The binder covered a patch of strands and a neighboring loop on an acyl-CoA thioesterase from Cryomorphaceae, a surface with hydrophobic, polar and charged side chains close together. The effect of each swap was judged from predicted structures, and nothing here was measured.

The target's sequence was: MKKSYPIHIRYNDIDSMGHVNNAVYLSYFEQARIDHFSEHVGKDWDWQTEGTLLARNEVDYKVPILLNDKPRIEVWVSQMGTKSMDVSYRIVKDVKGEEVLCTTGKSIVVCFNYQTQKTIPVPVKWREIVEKEV

The starting design, a 65-residue minibinder, was: RIFEEAAERAKREAIREGIDSEEVRRQIDQAVDVAEAMEPTTEEEIERAKDVFYDMVRAAFRRNQ

Backbone model:
């Protein structure tokens, strides 16, 4: 299921050109993905032993985001593997009552145990939730 | 499998560069683990997994120079 979260732009997110710095978008992706996961598995989830490792990000920058914009980010799992998930993103903003697509992206996320430093299968609880939403 | 030969080549290069260690070897093996976990099957997916593998190996080399 696609979820949408407001993006709270900080002054330090803005570069000298007046736009959100390109690297900062990855932090927006990360926060959205954690929020999405946490809503499904709960706040007490053990991210150390059943965590995720970011293997790849892809970002298309379509319309810059400015300090006074009020963007939101939509996040969903677009593909599920045995040990990995593709997480997709859309960042949008409203301009004069119209929705403007600012950014699209995808993260390839590998399930990972940080104590053993090894990849793990997608936790069963997470797989069941994602498969039910399809 | 796809990455086993590349990992062995990377380990030989670490020796040649003078940065071979248990930690560098572990980081190369972890790069294999992560790339294989992406489950690449198509040519495009394999290329993406190779990019991840080599990026992780390059980062390991840089950290240990």

The binder met the target through its second helix, the following loop and its third helix. Each round was built on the parent, the best design up to that point.

Round 1 combined A37->I and E39->Q, and the modelled interface deteriorated sharply. The binder's A37, on helix 2, had nestled against target K83, V110 and T119, while its loop residue E39 hydrogen-bonded to target T82. The variant had no reliable docked position. Isoleucine may have been too bulky, or the lost charge may have mattered.

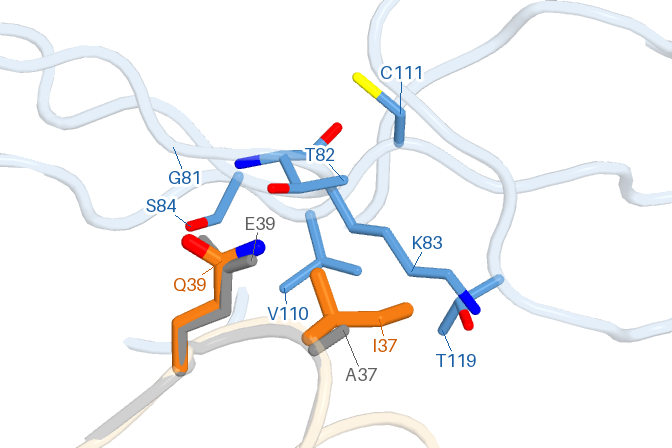
A37->I and E39->Q laid onto the parent's pose near target T82, K83, V110 and T119, with old side chains gray, new ones orange and target residues blue. In every panel, a dashed line is a polar contact in that particular model; the text follows the consensus of the predictions, so the two can differ.

In round 2, Q30->Y with E39->T was expected to hurt badly. On helix 2, Q30 had lain against target F112 and hydrogen-bonded to target Q117. The model could no longer place the binder with confidence. Tyrosine needs more room than glutamine, and threonine probably lacked the reach to serve target T82.

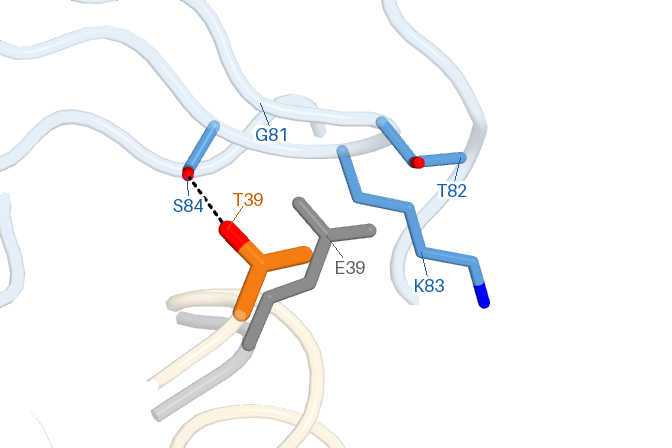
E39->T beside target G81, T82, K83 and S84.

Round 3 tried Q30->E and R48->L, which underperformed in silico by a wide margin. R48, on helix 3, had formed a salt bridge with target E58 despite sitting near the positive target residues R56 and K106. Leucine could not make that bridge, and glutamate brought charge next to target F112. With the binding mode uncertain, neither could be singled out.

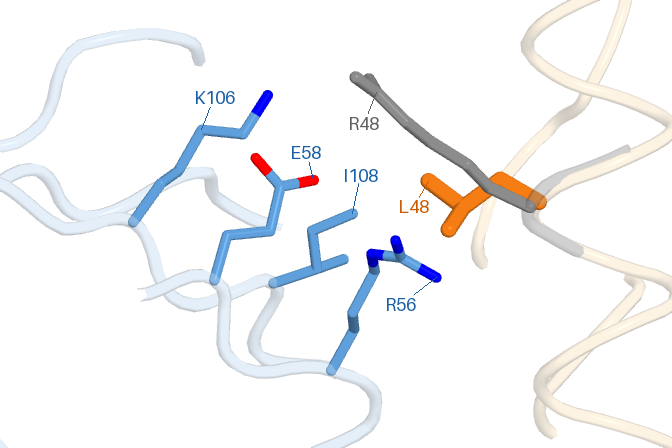
R48->L among target R56, E58, K106 and I108.

With E39->W and R48->N in round 4, the modelled interaction became much weaker and no dependable complex emerged. Tryptophan has no carboxylate to accept hydrogen bonds from target T82, while asparagine shortened the side chain resting on target R56.

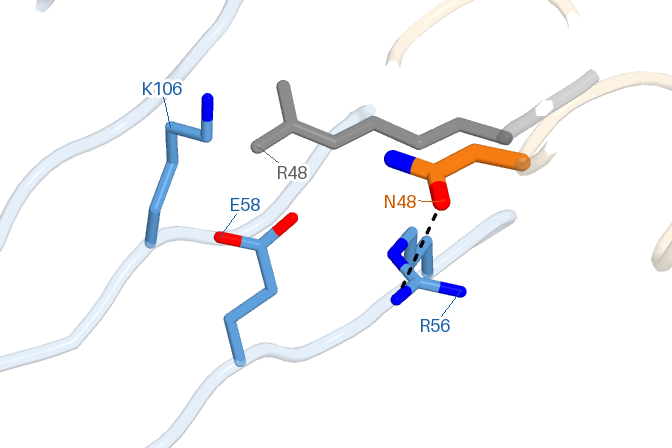
R48->N near target R56, E58 and K106.

Round 5 paired A37->L with M38->A and was expected to reduce affinity greatly. The binder's M38, late in helix 2, had touched target A55 and I108. The pair added bulk at a snug site and removed it from a hydrophobic one, and either could explain why the docking became uncertain.

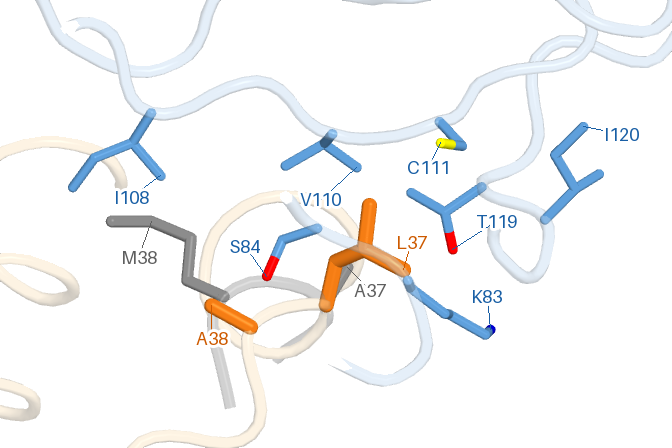
A37->L and M38->A laid onto the parent's pose near target K83, I108, V110 and T119.

Round 6 introduced I19->L and Q30->V, and the modelled interface improved. The binder's loop residue 19 made no lasting target contact in either form. V30 gave up the hydrogen bonds to target Q117 but stayed against target F112, so a compact hydrophobic group plausibly suited that aromatic ring, although an indirect effect of L19 remained possible. Both swaps entered the parent.

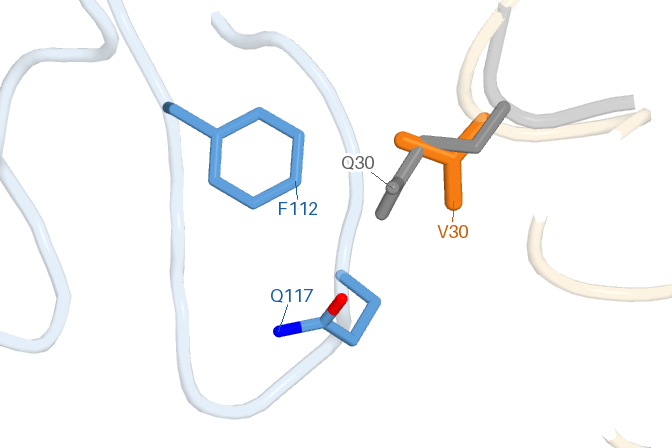
Q30->V next to target F112 and Q117.

D33->E and M38->K, in round 7, were expected to hurt severely. D33, on helix 2, had hydrogen-bonded to both the side chain and backbone of target T119, an arrangement that a longer acid might miss. Lysine put a charge where methionine had met target I108. No convincing pose remained.

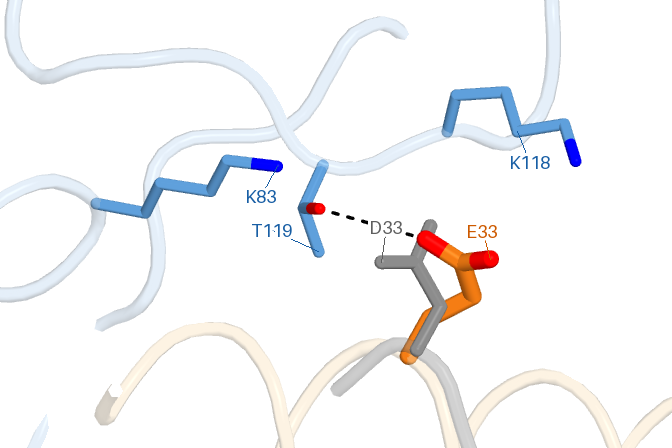
D33->E beside target K83, K118 and T119.

Round 8 brought D33->Y and V34->I, and the modelled interaction weakened drastically. The binder's V34, also on helix 2, had rested on target L53. Isoleucine is only a little larger, so exchanging the acid at target T119 for a ring seemed the likelier trouble, but there was no trustworthy structure to check.

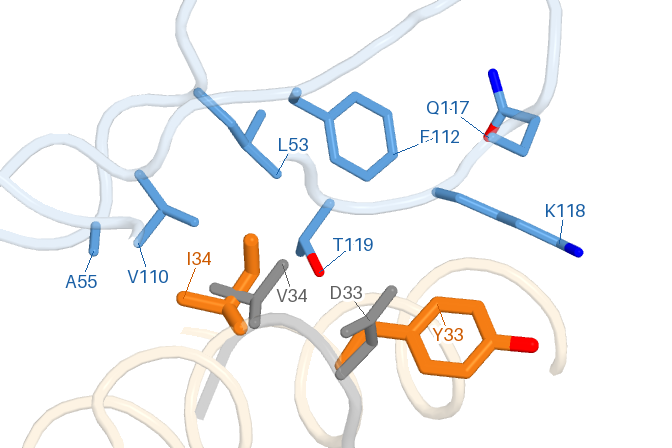
V34->I and D33->Y near target L53, F112 and T119.

In round 9, A37->E with R48->M underperformed heavily in silico, leaving the binder's placement unresolved. Glutamate might have paired with target K83, but it also had to fit beside target V110 in space that had held a methyl group. Methionine, meanwhile, removed the charge facing target E58.

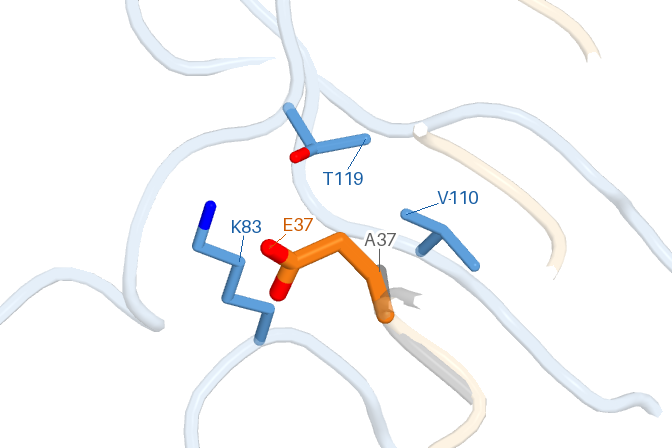
A37->E laid onto the parent's pose near target K83, V110 and T119.

Round 10 tested D33->N and D51->G, which were expected to reduce affinity. The binder stayed docked, but N33 only grazed target T119, without aspartate's hydrogen bonds. Since the two side chains are nearly the same shape, the carboxylate appeared to matter. On helix 3, D51 had only brushed target R56 in this parent, and glycine lost that touch and may have loosened the helix.

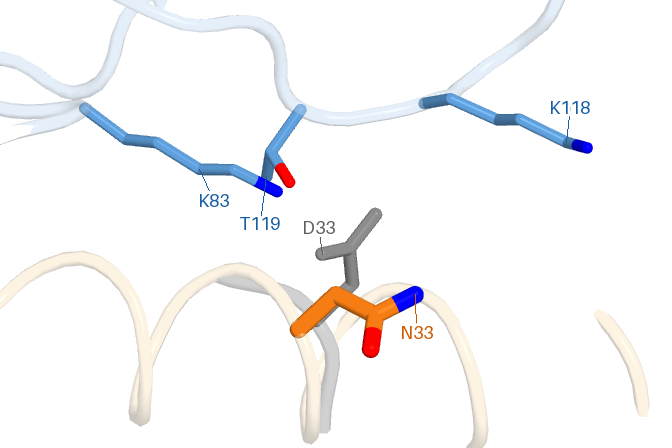
D33->N beside target K83, K118 and T119.

After E39->T and V52->E in round 11, the modelled interface deteriorated steeply and no clear pose was found. V52, on helix 3, had covered target A55, a small hydrophobic spot offering nothing to a charge. Threonine again replaced the binder's hydrogen-bonding partner for target T82.

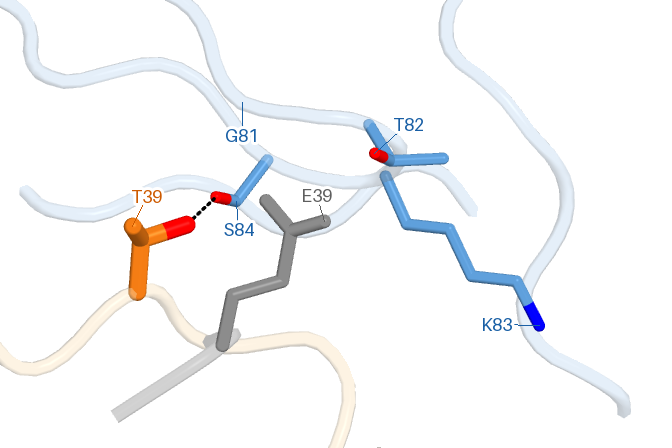
E39->T facing target G81, T82, K83 and S84.

Round 12, V30->I with E39->R, was expected to hurt a great deal. The extra carbon beside target F112 was a modest change. Reversing the charge near target T82 and K83 was a more plausible reason that the model failed to settle on a complex.

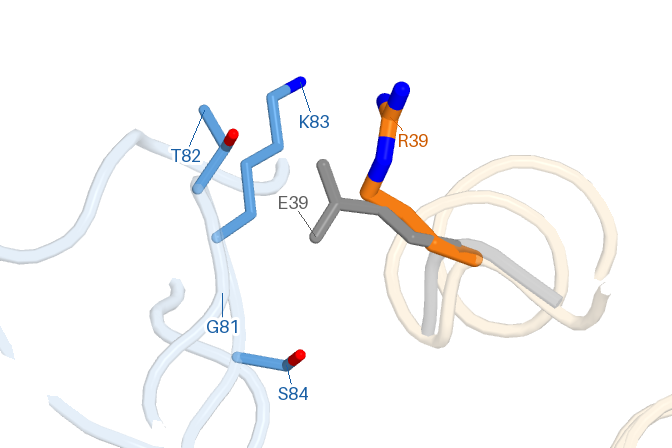
E39->R near target G81, T82, K83 and S84.

Round 13 made R48->A and V52->N, and the modelled interaction was about as strong as before. A48 still touched target R56 and N52 still touched target A55, while the binder's V34 gained contact with target F112 and its M38 with target A55. Losing the salt bridge to target E58 was tolerated, perhaps because repulsion from R56 and K106 went with it. The parent was kept.

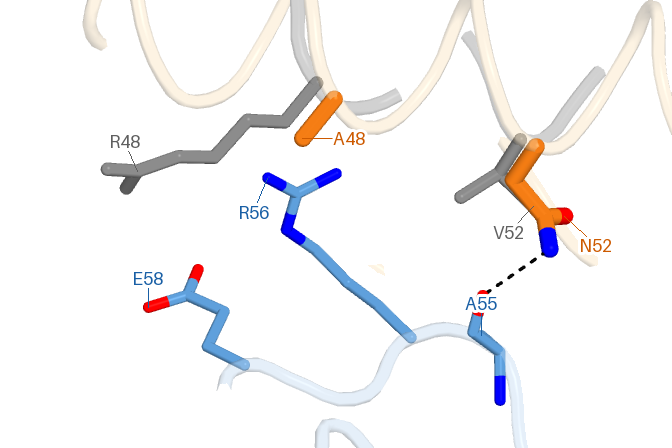
R48->A and V52->N near target A55, R56 and E58.

M38->Q and E39->N followed in round 14 and underperformed badly in silico. Glutamine offered a polar tip to hydrophobic target I108, and asparagine offered a shorter, neutral group to target T82. The resulting pose was too uncertain to tell their effects apart.

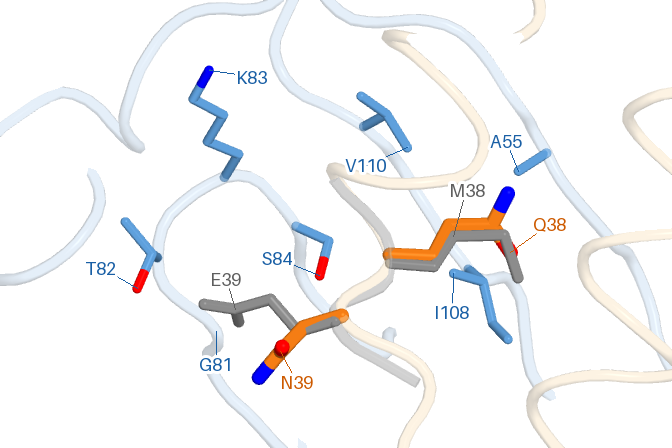
M38->Q and E39->N near target A55, T82, I108 and V110.

In round 15, A37->S and M38->Y were expected to reduce affinity sharply, and the binder had no well-defined position. Serine is small but brought a hydroxyl toward target V110. Tyrosine's rigid ring may not have fitted where flexible methionine had met target I108.

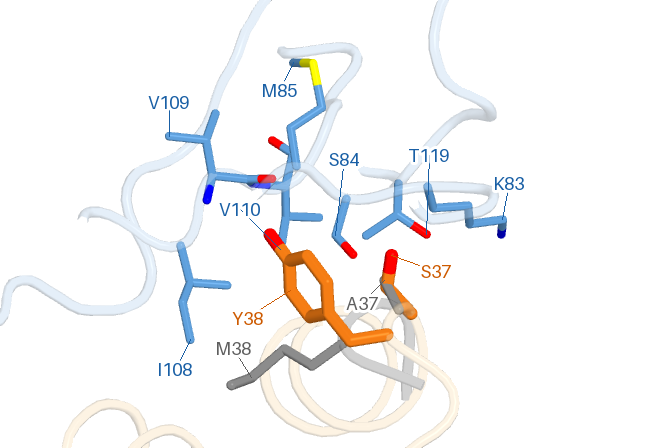
A37->S and M38->Y laid onto the parent's pose near target S84, I108, V110 and T119.

Round 16 joined V30->Y to D33->N, and the modelled interface deteriorated markedly, with no credible docking. N33 had already appeared in a variant that stayed docked despite losing its hydrogen bonds to target T119. That cast suspicion on tyrosine crowding target F112, perhaps compounding the loss.

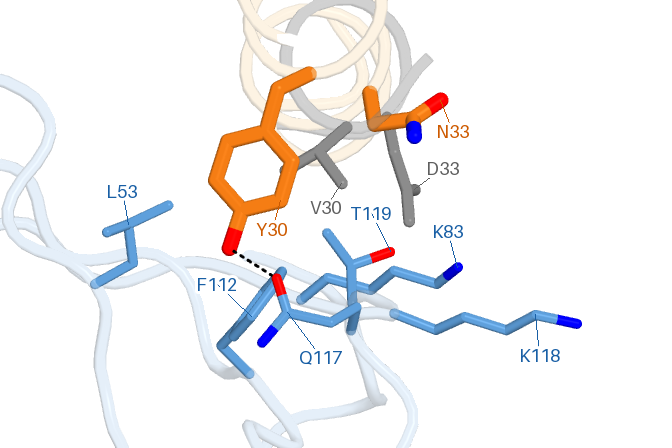
V30->Y and D33->N near target F112, Q117 and T119.

Round 17 used R26->Q and M38->L, which outperformed the parent in silico. On helix 2, Q26 just reached target Q117, whereas arginine had made no stable contact. L38 traded methionine's packing on target I108 for light touches on target A55, S84, I108 and V110. Elsewhere, the binder lost A37's backbone hydrogen bond to target S84, E39's packing on target T82 and R48's bridge to target E58. The contacts therefore did not readily explain the gain. Both swaps were carried forward.

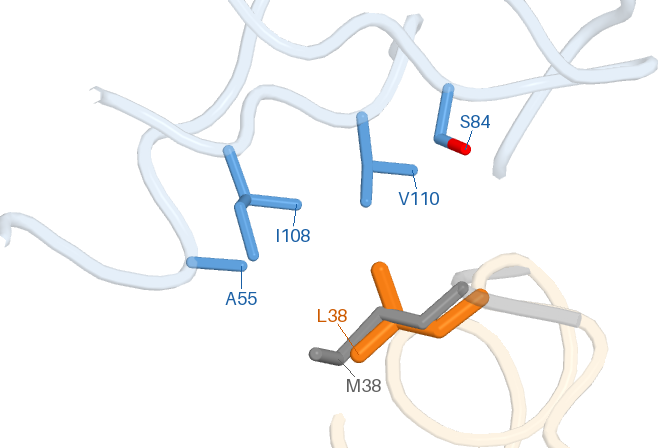
M38->L among target A55, S84, I108 and V110.

With Q26->L and R48->I in round 18, the modelled interaction got stronger. L26 settled against target Q117, which glutamine had only skimmed. I48 kept the contact with target R56 while removing a positive charge near target K106, and this parent had no salt bridge there left to lose. Closer packing and less repulsion may both have contributed, and the variant became the parent.

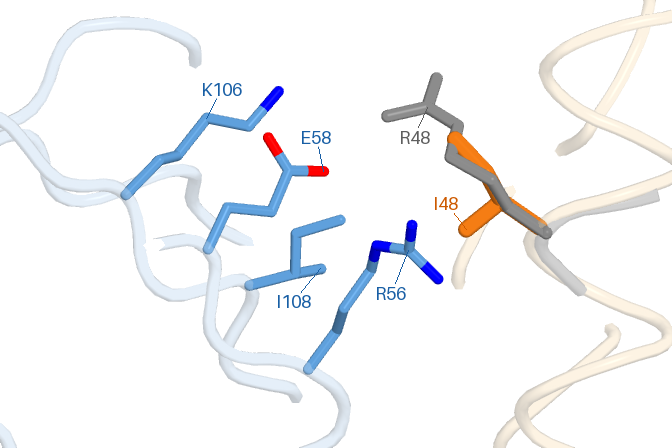
R48->I near target R56, E58, K106 and I108.

Round 19 tried L26->H and E39->D, which were expected to hurt. H26 made only glancing contact with target Q117. D39 kept the charge but lost the hydrogen bonds to target T82, suggesting that it was too short. New packing of the binder's L38 on target V110 did not compensate.

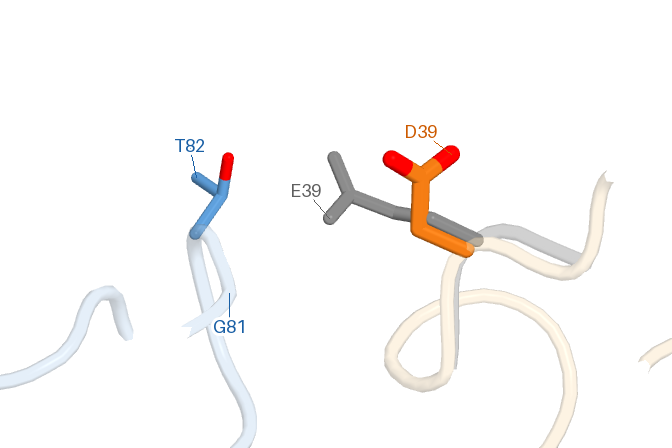
E39->D beside target G81 and T82.

The best design overall came from round 18 and carried I19->L, R26->L, Q30->V, M38->L and R48->I. It far outperformed the start in silico and had a confidently predicted interface, although whether it really binds is unknown.

Its sequence was: RIFEEAAERAKREAIREGLDSEEVRLQIDVAVDVAEALEPTTEEEIEIAKDVFYDMVRAAFRRNQ

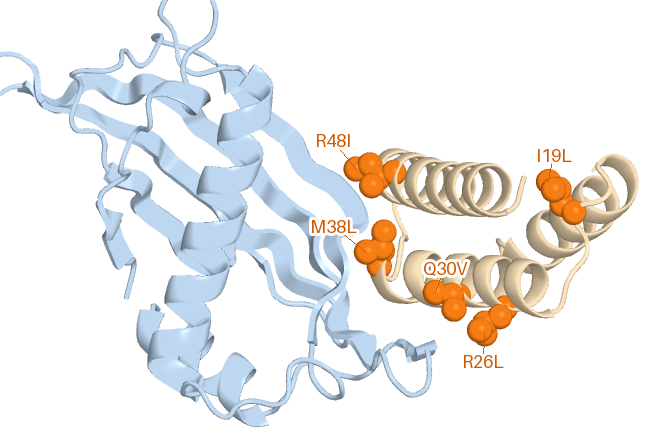
The whole final complex, with the target pale blue, the binder pale orange and side chains that differ from the start as orange spheres.

The predictions favored a binder with acidic anchors on either side of compact hydrophobic packing. The anchors were the binder's D33, hydrogen-bonded to target T119, and E39, hydrogen-bonded to target T82. Every variant that altered either did worse, even when the charge was kept. Between them, the favored residues were V34 on target L53 and V110, small A37 against target K83 and T119, and leucine at 38, lying lightly over the target's hydrophobic strand surface. Further out, the predictions favored L26 on target Q117, V30 on target F112 and uncharged side chains on helix 3, with I48 on target R56 and V52 on target A55.

They argued against a large ring at binder position 30, anything larger or more polar than alanine at 37, and tiny, polar or aromatic residues at 38. Because every swap was made alongside another, these preferences remained inferences about each position.